# Design review: a minibinder for a putative nucleic acid-binding protein from Armatimonas rosea

Target sequence: MAQRIMANTESIFLSTVVVREILRGAMASISEAEGNASRGKASLVQRYALLELVLARIQLFQILCYSDAAESLYQSWPKSLQRMGPNDCRIAASAVVTGITVVTRNTGDFSRIAEHEARLVFEDWASQPAAQ

Starting binder: NAARKSAFPSPADALIAWSAEDPKSGEKSPALLERLREKAPSSNPPAKFLLFFFEFLEYLQELINRLDEGGDEEEIEEIFERLKEISRKMDEQ

Here is the predicted structure of the unmutated complex.
């Protein structure tokens, strides 16, 4: 069973935009402990273990690197759209230029992007599947 | 030549969207996660794995928020324990 589930994750991608966000959290945890010596040595060890956990979880997915085509598409969109959610917009642009579906729980942001980019296909994994 | 590059995903593939900068910060939906648990296990095993991954990301974001706000050590430790539990559940899938 576990190997079949892992095989399905080979079709699911993390953008390097998303990877950056995940790693930033784990690294900030380490930096906080280093800046606060009163938390003790055991706290720092735990935060490095968090980084290991994060890396292990990221490695279950294929990585989609952010591309020139995605950045060009992103930059073509109105600035007001970009400011709404720069990372979500870059993820959407990546999905459009590669022809894949975005899986998200933030349907509000992606609905607004879809108003400007009809090729965007996204799915709210947190609710019942629905064709877009 | 397509075999030399990372394959472009087919239209049926999925790209996960998640951002720590979402404007809905602080707006949690515990009921949403519970509904996902109810829907996923019986009909879609890959969805259960993804449920745990999204839950992992949500607790990771909570950890970031507590650290940025200078949250107390008890809250921070509790979040670490939850992340470890979720990671074990993902391994069990």
């Amino acid at each position: 069973m576990a190997q079949r589930i892992m095989a399905n994750t080979e079709s699911i991608f993390l953008s390097t935009v998303v990877v950056r966000e995940i790693l930033r959290g784990a690294m900030a945890s380490i930096s906080e402990a280093e800046g606060n010596a009163s938390r003790g040595k055991a706290s720092l060890v735990q935060r490095y273990a968090l980084l290991e956990l994060v890396l292990a979880r990221i490695q279950l997915f294929q990585i989609l690197c952010y591309s020139d085509a995605a950045e060009s598409l992103y930059q073509s969109w109105p600035k007001s759209l970009q400011r709404m959610g720069p990372n979500d917009c870059r993820i959407a642009a990546s999905a459009v230029v590669t022809g894949i579906t975005v899986v998200t729980r933030n349907t509000g942001d992606f609905s607004r992007i879809a108003e400007h980019e009809a090729r965007l296909v996204f799915e709210d994994w947190a609710s019942q599947p629905a064709a877009q | 030549n397509a075999a030399r590059k990372s394959a472009f995903p087919s239209p049926a593939d999925a790209l996960i969207a998640w951002s720590a900068e979402d404007p809905k910060s602080g707006e949690k939906s515990p009921a949403l996660l519970e509904r996902l648990r109810e829907k996923a296990p019986s009909s879609n095993p890959p969805a259960k794995f993804l449920l745990f991954f999204f839950e992992f990301l949500e607790y990771l974001q909570e950890l970031i928020n507590r650290l940025d706000e200078g949250g107390d050590e008890e809250e921070i430790e509790e979040i670490f324990e939850r992340l470890k539990e979720i990671s074990r559940k993902m391994d069990e899938q």

Nothing here comes from an assay: all structures and all effects on binding are computed predictions.

## Round 1: A14V + L51F

The predicted binding call for A14V + L51F is a gain. On the binder's strand, Val14 keeps alanine's backbone hydrogen bonds to target Ser11 and Phe13 and adds packing against Ile12 and Val103. In the binder's second helix, Phe51 reaches target Trp125, where leucine had no steady contact. Both changes plausibly bury more nonpolar surface, though their shares cannot be separated. The pair becomes the running best.

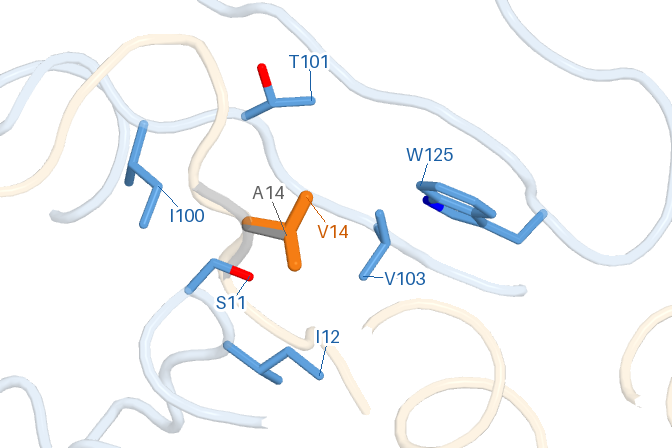
A14V near target Ser11, Ile12, Val103 and Trp125, with the old side chain gray, the new one orange and target residues blue. Here and below, any dashes link polar atoms that lie close in one sampled model; only those that persist from model to model count as bonds in the text.

## Round 2: P30R + L67W

P30R + L67W: a better binder, by prediction. Leu67, in the binder's second helix, packs on target Arg47 and hydrogen-bonds to it through the backbone. Tryptophan gives up that bond but spreads across Ser29, Gln46, Arg47 and Leu50. Binder position 30 has no steady contact as proline or arginine, so the broad indole ring is the likelier cause, though it is not tested alone. Both changes carry forward.

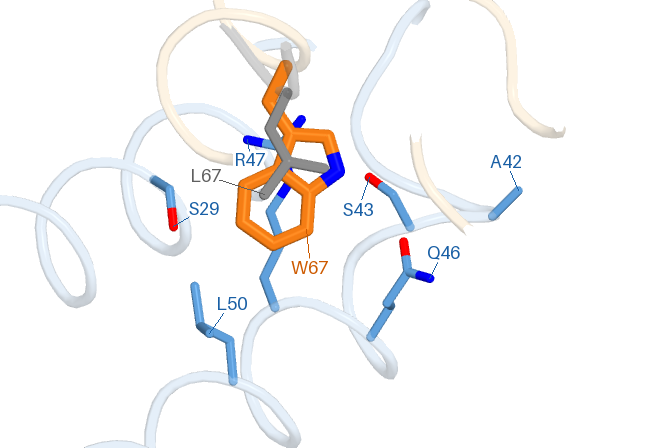
L67W with target Ser29, Gln46, Arg47 and Leu50.

## Round 3: D13N + L32Y

If the binder takes on D13N + L32Y, its engagement with the target is expected to improve. On the binder's strand, Asn13 stays against target Phe13 and Ile100 but loses aspartate's contact with Ser11. Tyr32, in the first helix, packs on target Arg105, whereas leucine lay on Ala126. Removing a charge beside nonpolar residues could help, as could placing an aromatic ring against arginine. Both changes join the running best.

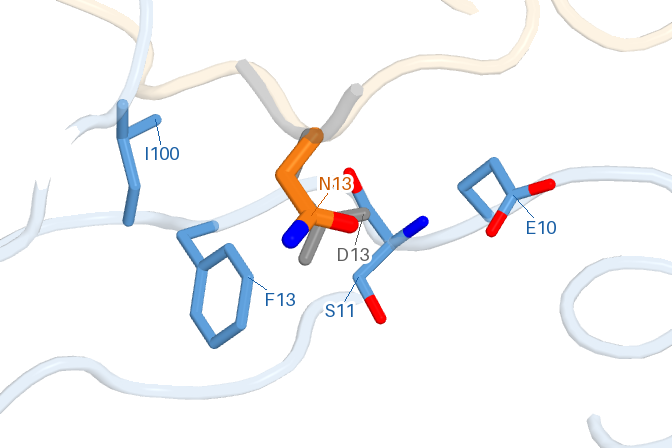
D13N with target Glu10, Ser11, Phe13 and Ile100.

## Round 4: S19N + Y32W

So here's the deal with the S19N + Y32W variant: it is predicted to bind about the same. Binder loop position 19 only grazes target Glu21 and Asp88 with either side chain. Trp32 keeps tyrosine's contact with target Arg105, adds Asp124 and Ala126, and hydrogen-bonds to Asp124. Meanwhile, binder Phe51 and Phe54 come away from target Trp125 and Val103, respectively, which may cancel the additions. The running best stands.

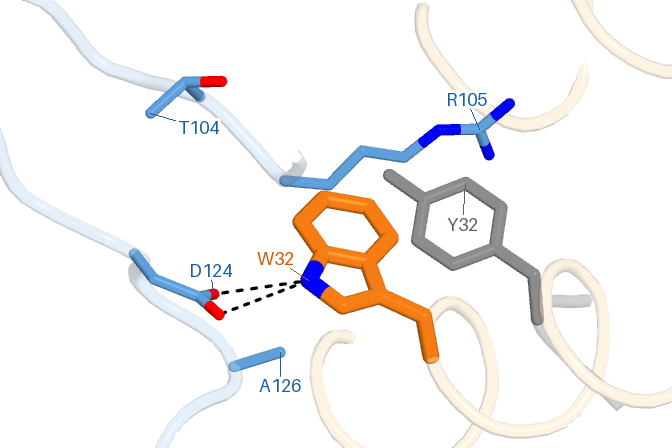
Y32W with target Arg105, Asp124 and Ala126.

## Round 5: P11K + F56Y

Here P11K + F56Y is examined, and modelled binding is greatly diminished. Phe56, in the binder's second helix, packs on target Leu53, Val54 and Arg57. Tyrosine hydrogen-bonds to the Leu53 backbone but keeps only the packing on Arg57, suggesting that its hydroxyl displaces the ring from a nonpolar seat. Binder position 11 has no steady contact either way, although losing proline could loosen its loop. Neither change is kept.

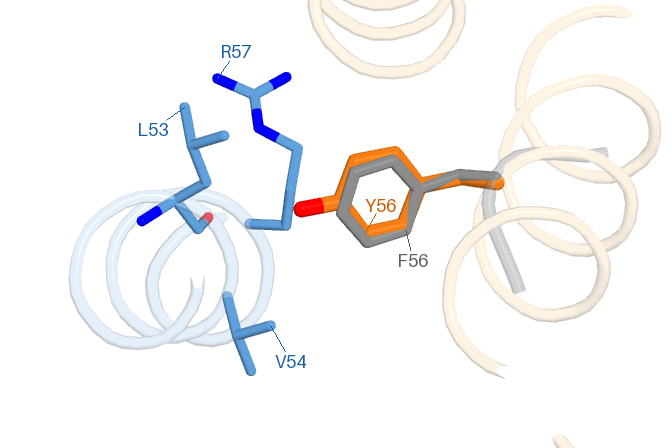
F56Y with target Leu53, Val54 and Arg57.

## Round 6: F49I + S87A

The computed binding call for F49I + S87A is no change. Phe49, in the binder's second helix, touches target Ile5, Ile12, Leu60 and Phe61; the shorter isoleucine holds only Phe61. In the third helix, Ala87 loses serine's side-chain hydrogen bond to target Arg57 but adds packing on Leu53. The pose shifts, and a new backbone bond between binder Ala12 and target Glu10 may offset the losses. The pair is not adopted.

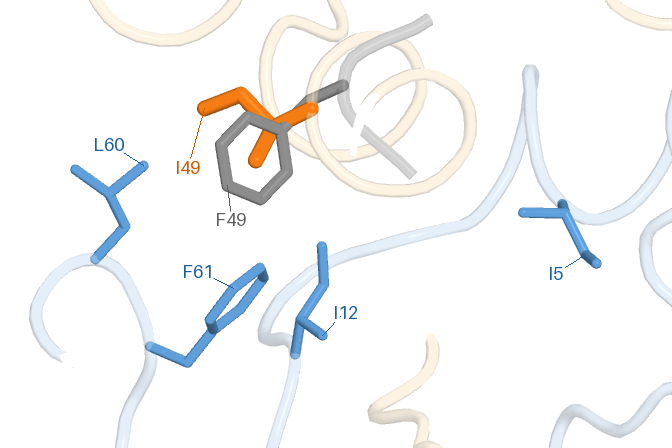
F49I with target Ile5, Ile12, Leu60 and Phe61.

## Round 7: P23A + D68K

P23A + D68K: no change in predicted binding. Asp68, in the binder's second helix, sits near the like charge of target Glu32. Lysine removes that repulsion but hardly reaches the glutamate. Binder loop residue Pro23 only brushes target Asn106, and alanine has no steady contact. Both sites seem too peripheral to matter much, and the running best is unchanged.

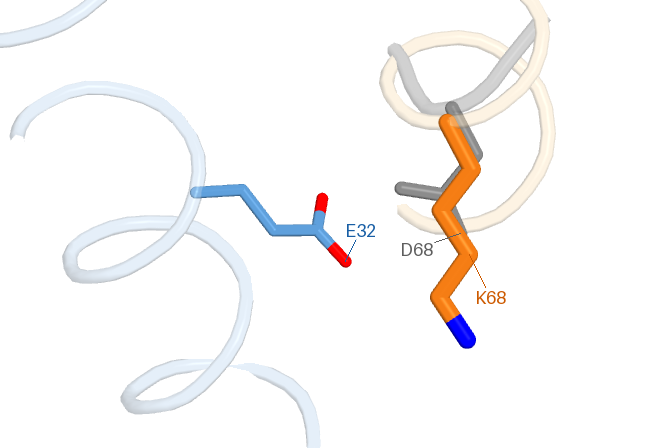
D68K with target Glu32.

## Round 8: S87A

If the binder takes on S87A alone, its engagement with the target will likely be preserved, the model suggests. Ala87 retains the packing and backbone hydrogen bond to target Arg57, giving up the bond from serine's hydroxyl. That bond appears dispensable here, perhaps because water can satisfy an exposed arginine just as well. The running best keeps serine.

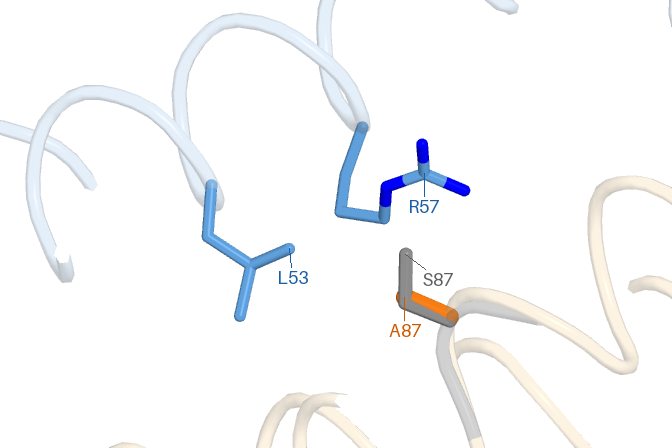
S87A with target Leu53 and Arg57.

## Round 9: R35Y + P46G

So here's the deal with R35Y + P46G: computed binding is about the same. Arg35, in the binder's first helix, forms a salt bridge with target Asp124 and hydrogen-bonds to the Ala126 backbone; tyrosine makes no steady contact. Binder Pro46 packs on target Asn8 and Thr9, while glycine merely skims Asn8 and Ile12. These contacts may be worth little, or new ones from binder Tyr32 to target Ser127 and Gln128 may compensate. Neither change carries forward.

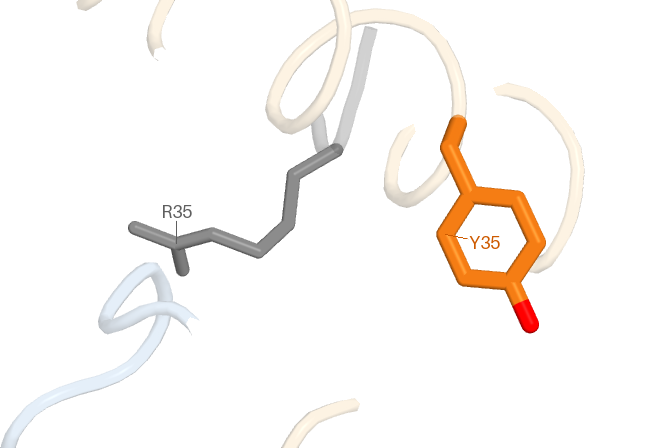
R35Y, with the old binder laid onto the new pose and no target residue close enough to draw.

## Round 10: S87F + D91A

Here S87F + D91A is examined, and predicted binding is diminished. In the binder's third helix, Phe87 packs on target Met1, Ile5, Arg57 and Leu60 but loses serine's hydrogen bonds to Arg57. Ala91 trades aspartate's salt bridge with Arg57 for contact with Met1 and Ile5. Binder Phe49 also loses target Leu60 and Phe61. Crowding by the new ring or the missing salt bridge could be responsible. The running best stands.

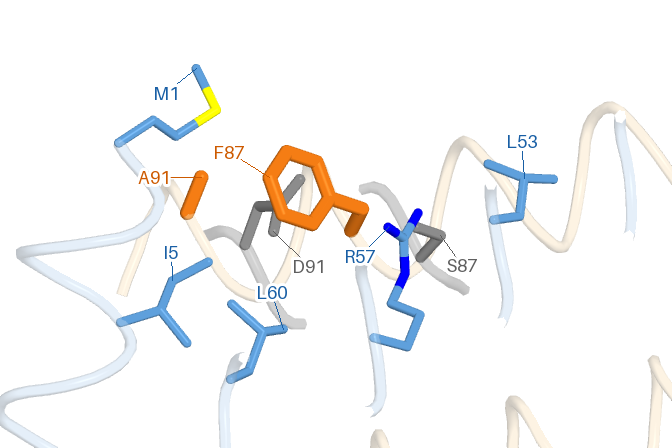
S87F + D91A with target Met1, Ile5, Arg57 and Leu60.

## Round 11: P11Y + W18K

The modelled binding call for P11Y + W18K is a loss. Binder Tyr11 reaches target Trp125, where proline had no steady contact. In the loop after the binder's strand, Trp18 covers target Glu21 and Ile22, but lysine scarcely meets Glu21, despite its opposite charge. The pose shifts, and binder Val14 loses its backbone pairing with target Ser11. Either change could be unsettling the strand that lies between them. Both are dropped.

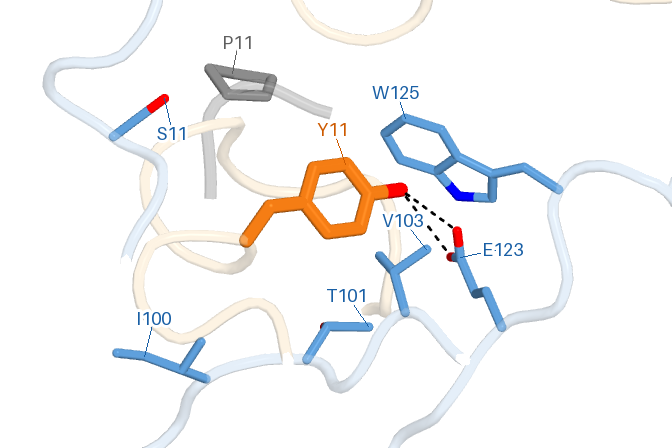
P11Y, with the old binder laid onto the new pose, near target Ser11, Val103 and Trp125.

## Round 12: F49M

F49M: a better binder, as modelled. Met49 keeps phenylalanine's contacts with target Leu60 and Phe61 and releases Ile5 and Ile12. Around it, binder Ile16 gains Phe61, and binder Met90 gains both Leu60 and Phe61. A flexible side chain plausibly lets these neighbors settle in while still reaching Leu60, which the branched isoleucine of round 6 does not. This change enters the running best.

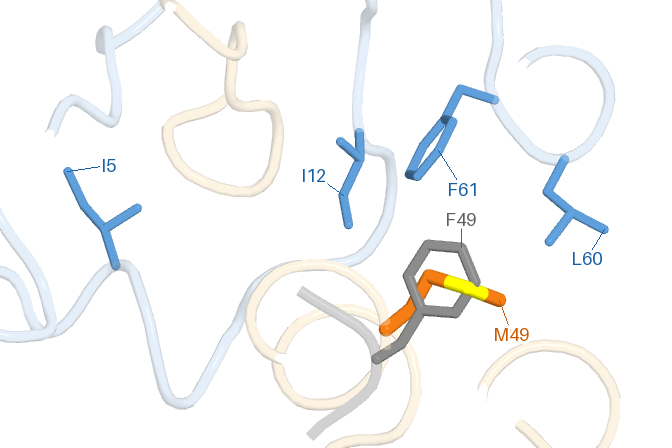
F49M with target Ile5, Ile12, Leu60 and Phe61.

## Round 13: K5R + S87A

If the binder takes on K5R + S87A, its engagement with the target is expected to be impaired. Binder position 5 has no steady contact as lysine or arginine. Ala87 keeps serine's packing and backbone bond to target Arg57 and adds Leu53. Farther off, binder Arg35 and Lys39 lose target Ala126. The local contacts do not explain the decline, and S87A alone is neutral in round 8, before Met49 is present. The pair is set aside.

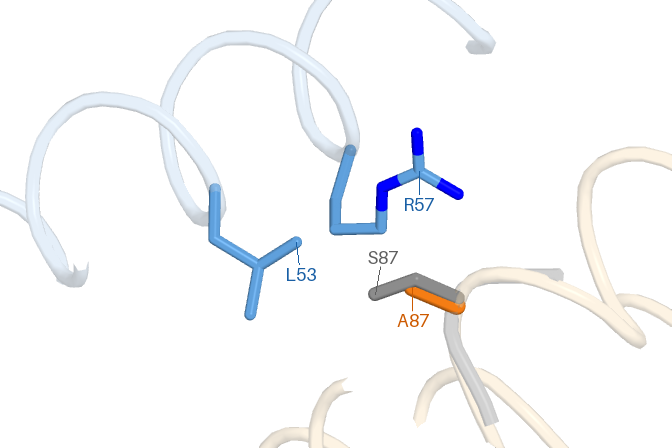
S87A with target Leu53 and Arg57.

## Round 14: L60D

So here's the deal with the L60D variant: it is predicted to bind worse. Leu60, midway along the binder's second helix, packs on target Leu50 and Val54, and aspartate makes only glancing contact with them. The likely cost is lost hydrophobic packing, plus a charge placed against a surface that offers it no partner. Leucine stays.

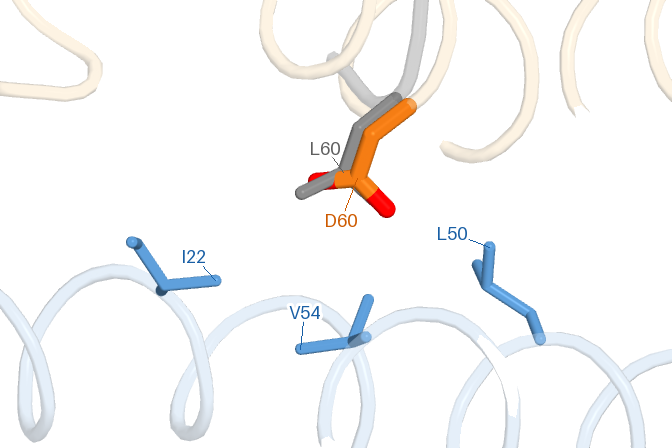
L60D with target Ile22, Leu50 and Val54.

## Round 15: N1S + A47H

Here N1S + A47H is examined, and computed binding is diminished. The binder's first residue has no steady contact before or after. Ala47, in its second helix, lightly touches target Met6 and Trp125, whereas histidine packs on Trp125. The pose shifts, with binder Val14 losing Trp125 and binder Ile16 losing target Phe61. The added bulk may wedge the partners out of their earlier fit. Neither change is kept.

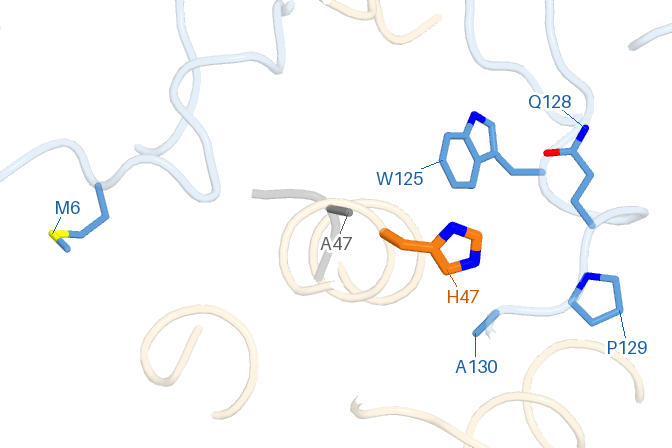
A47H with target Met6, Trp125 and Gln128.

## Round 16: A47H + F80L

The predicted binding call for A47H + F80L is a loss. Binder His47 again packs on target Trp125, the pose again shifts, and binder Val14 and Ile16 lose the same contacts. That repetition casts suspicion on histidine without isolating it. In the binder's third helix, Phe80 covers target Gln46, Ala49 and Leu50, while leucine holds only Gln46, another possible cost. The running best stands.

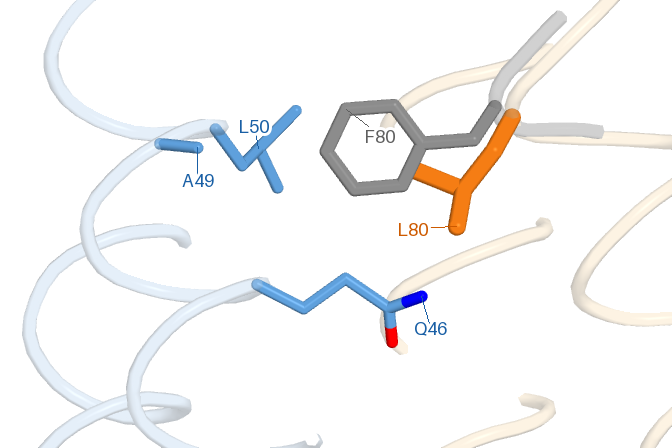
F80L with target Gln46, Ala49 and Leu50.

## The best design and what the target wants

The overall best comes from round 12 and carries D13N + A14V + P30R + L32Y + F49M + L51F + L67W. It is predicted to bind far better than the start, with a confidently modelled interface.

Final binder: NAARKSAFPSPANVLIAWSAEDPKSGEKSRAYLERLREKAPSSNPPAKMLFFFFEFLEYLQELINRWDEGGDEEEIEEIFERLKEISRKMDEQ

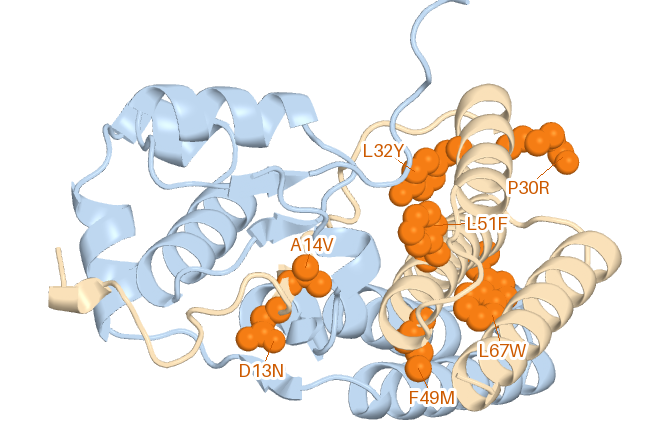
The whole final complex, with the target pale blue, the binder pale orange and side chains that differ from the start as orange spheres.

The predictions favor a binder whose residues 14 to 17 pair by backbone with target Ser11, Phe13, Thr101 and Val103, with nonpolar side chains at 14, 15 and 16 and tryptophan at 18 over target Glu21 and Ile22.

They also favor a hydrophobic face on the binder's second helix. The clearest evidence, from single changes, supports flexible methionine at 49 against target Leu60 and Phe61, and leucine at 60 against target Leu50 and Val54. Paired changes point to aromatics at binder 51 on target Trp125, at 67 across the Gln46 to Leu50 patch, and at 32 on Arg105. Binder Phe56, Phe80 and Asp91, the last bridging target Arg57, look worth keeping.

The predictions argue against a negative charge at binder 60 and, less certainly, against a hydroxyl on the ring at 56, bulk at 47 or 87, and replacing Pro11. Binder positions 19, 23, 35, 46 and 68 appear tolerant of the changes tried. Throughout, the model favors added packing that leaves the strand pairing and neighboring hydrophobic contacts in place.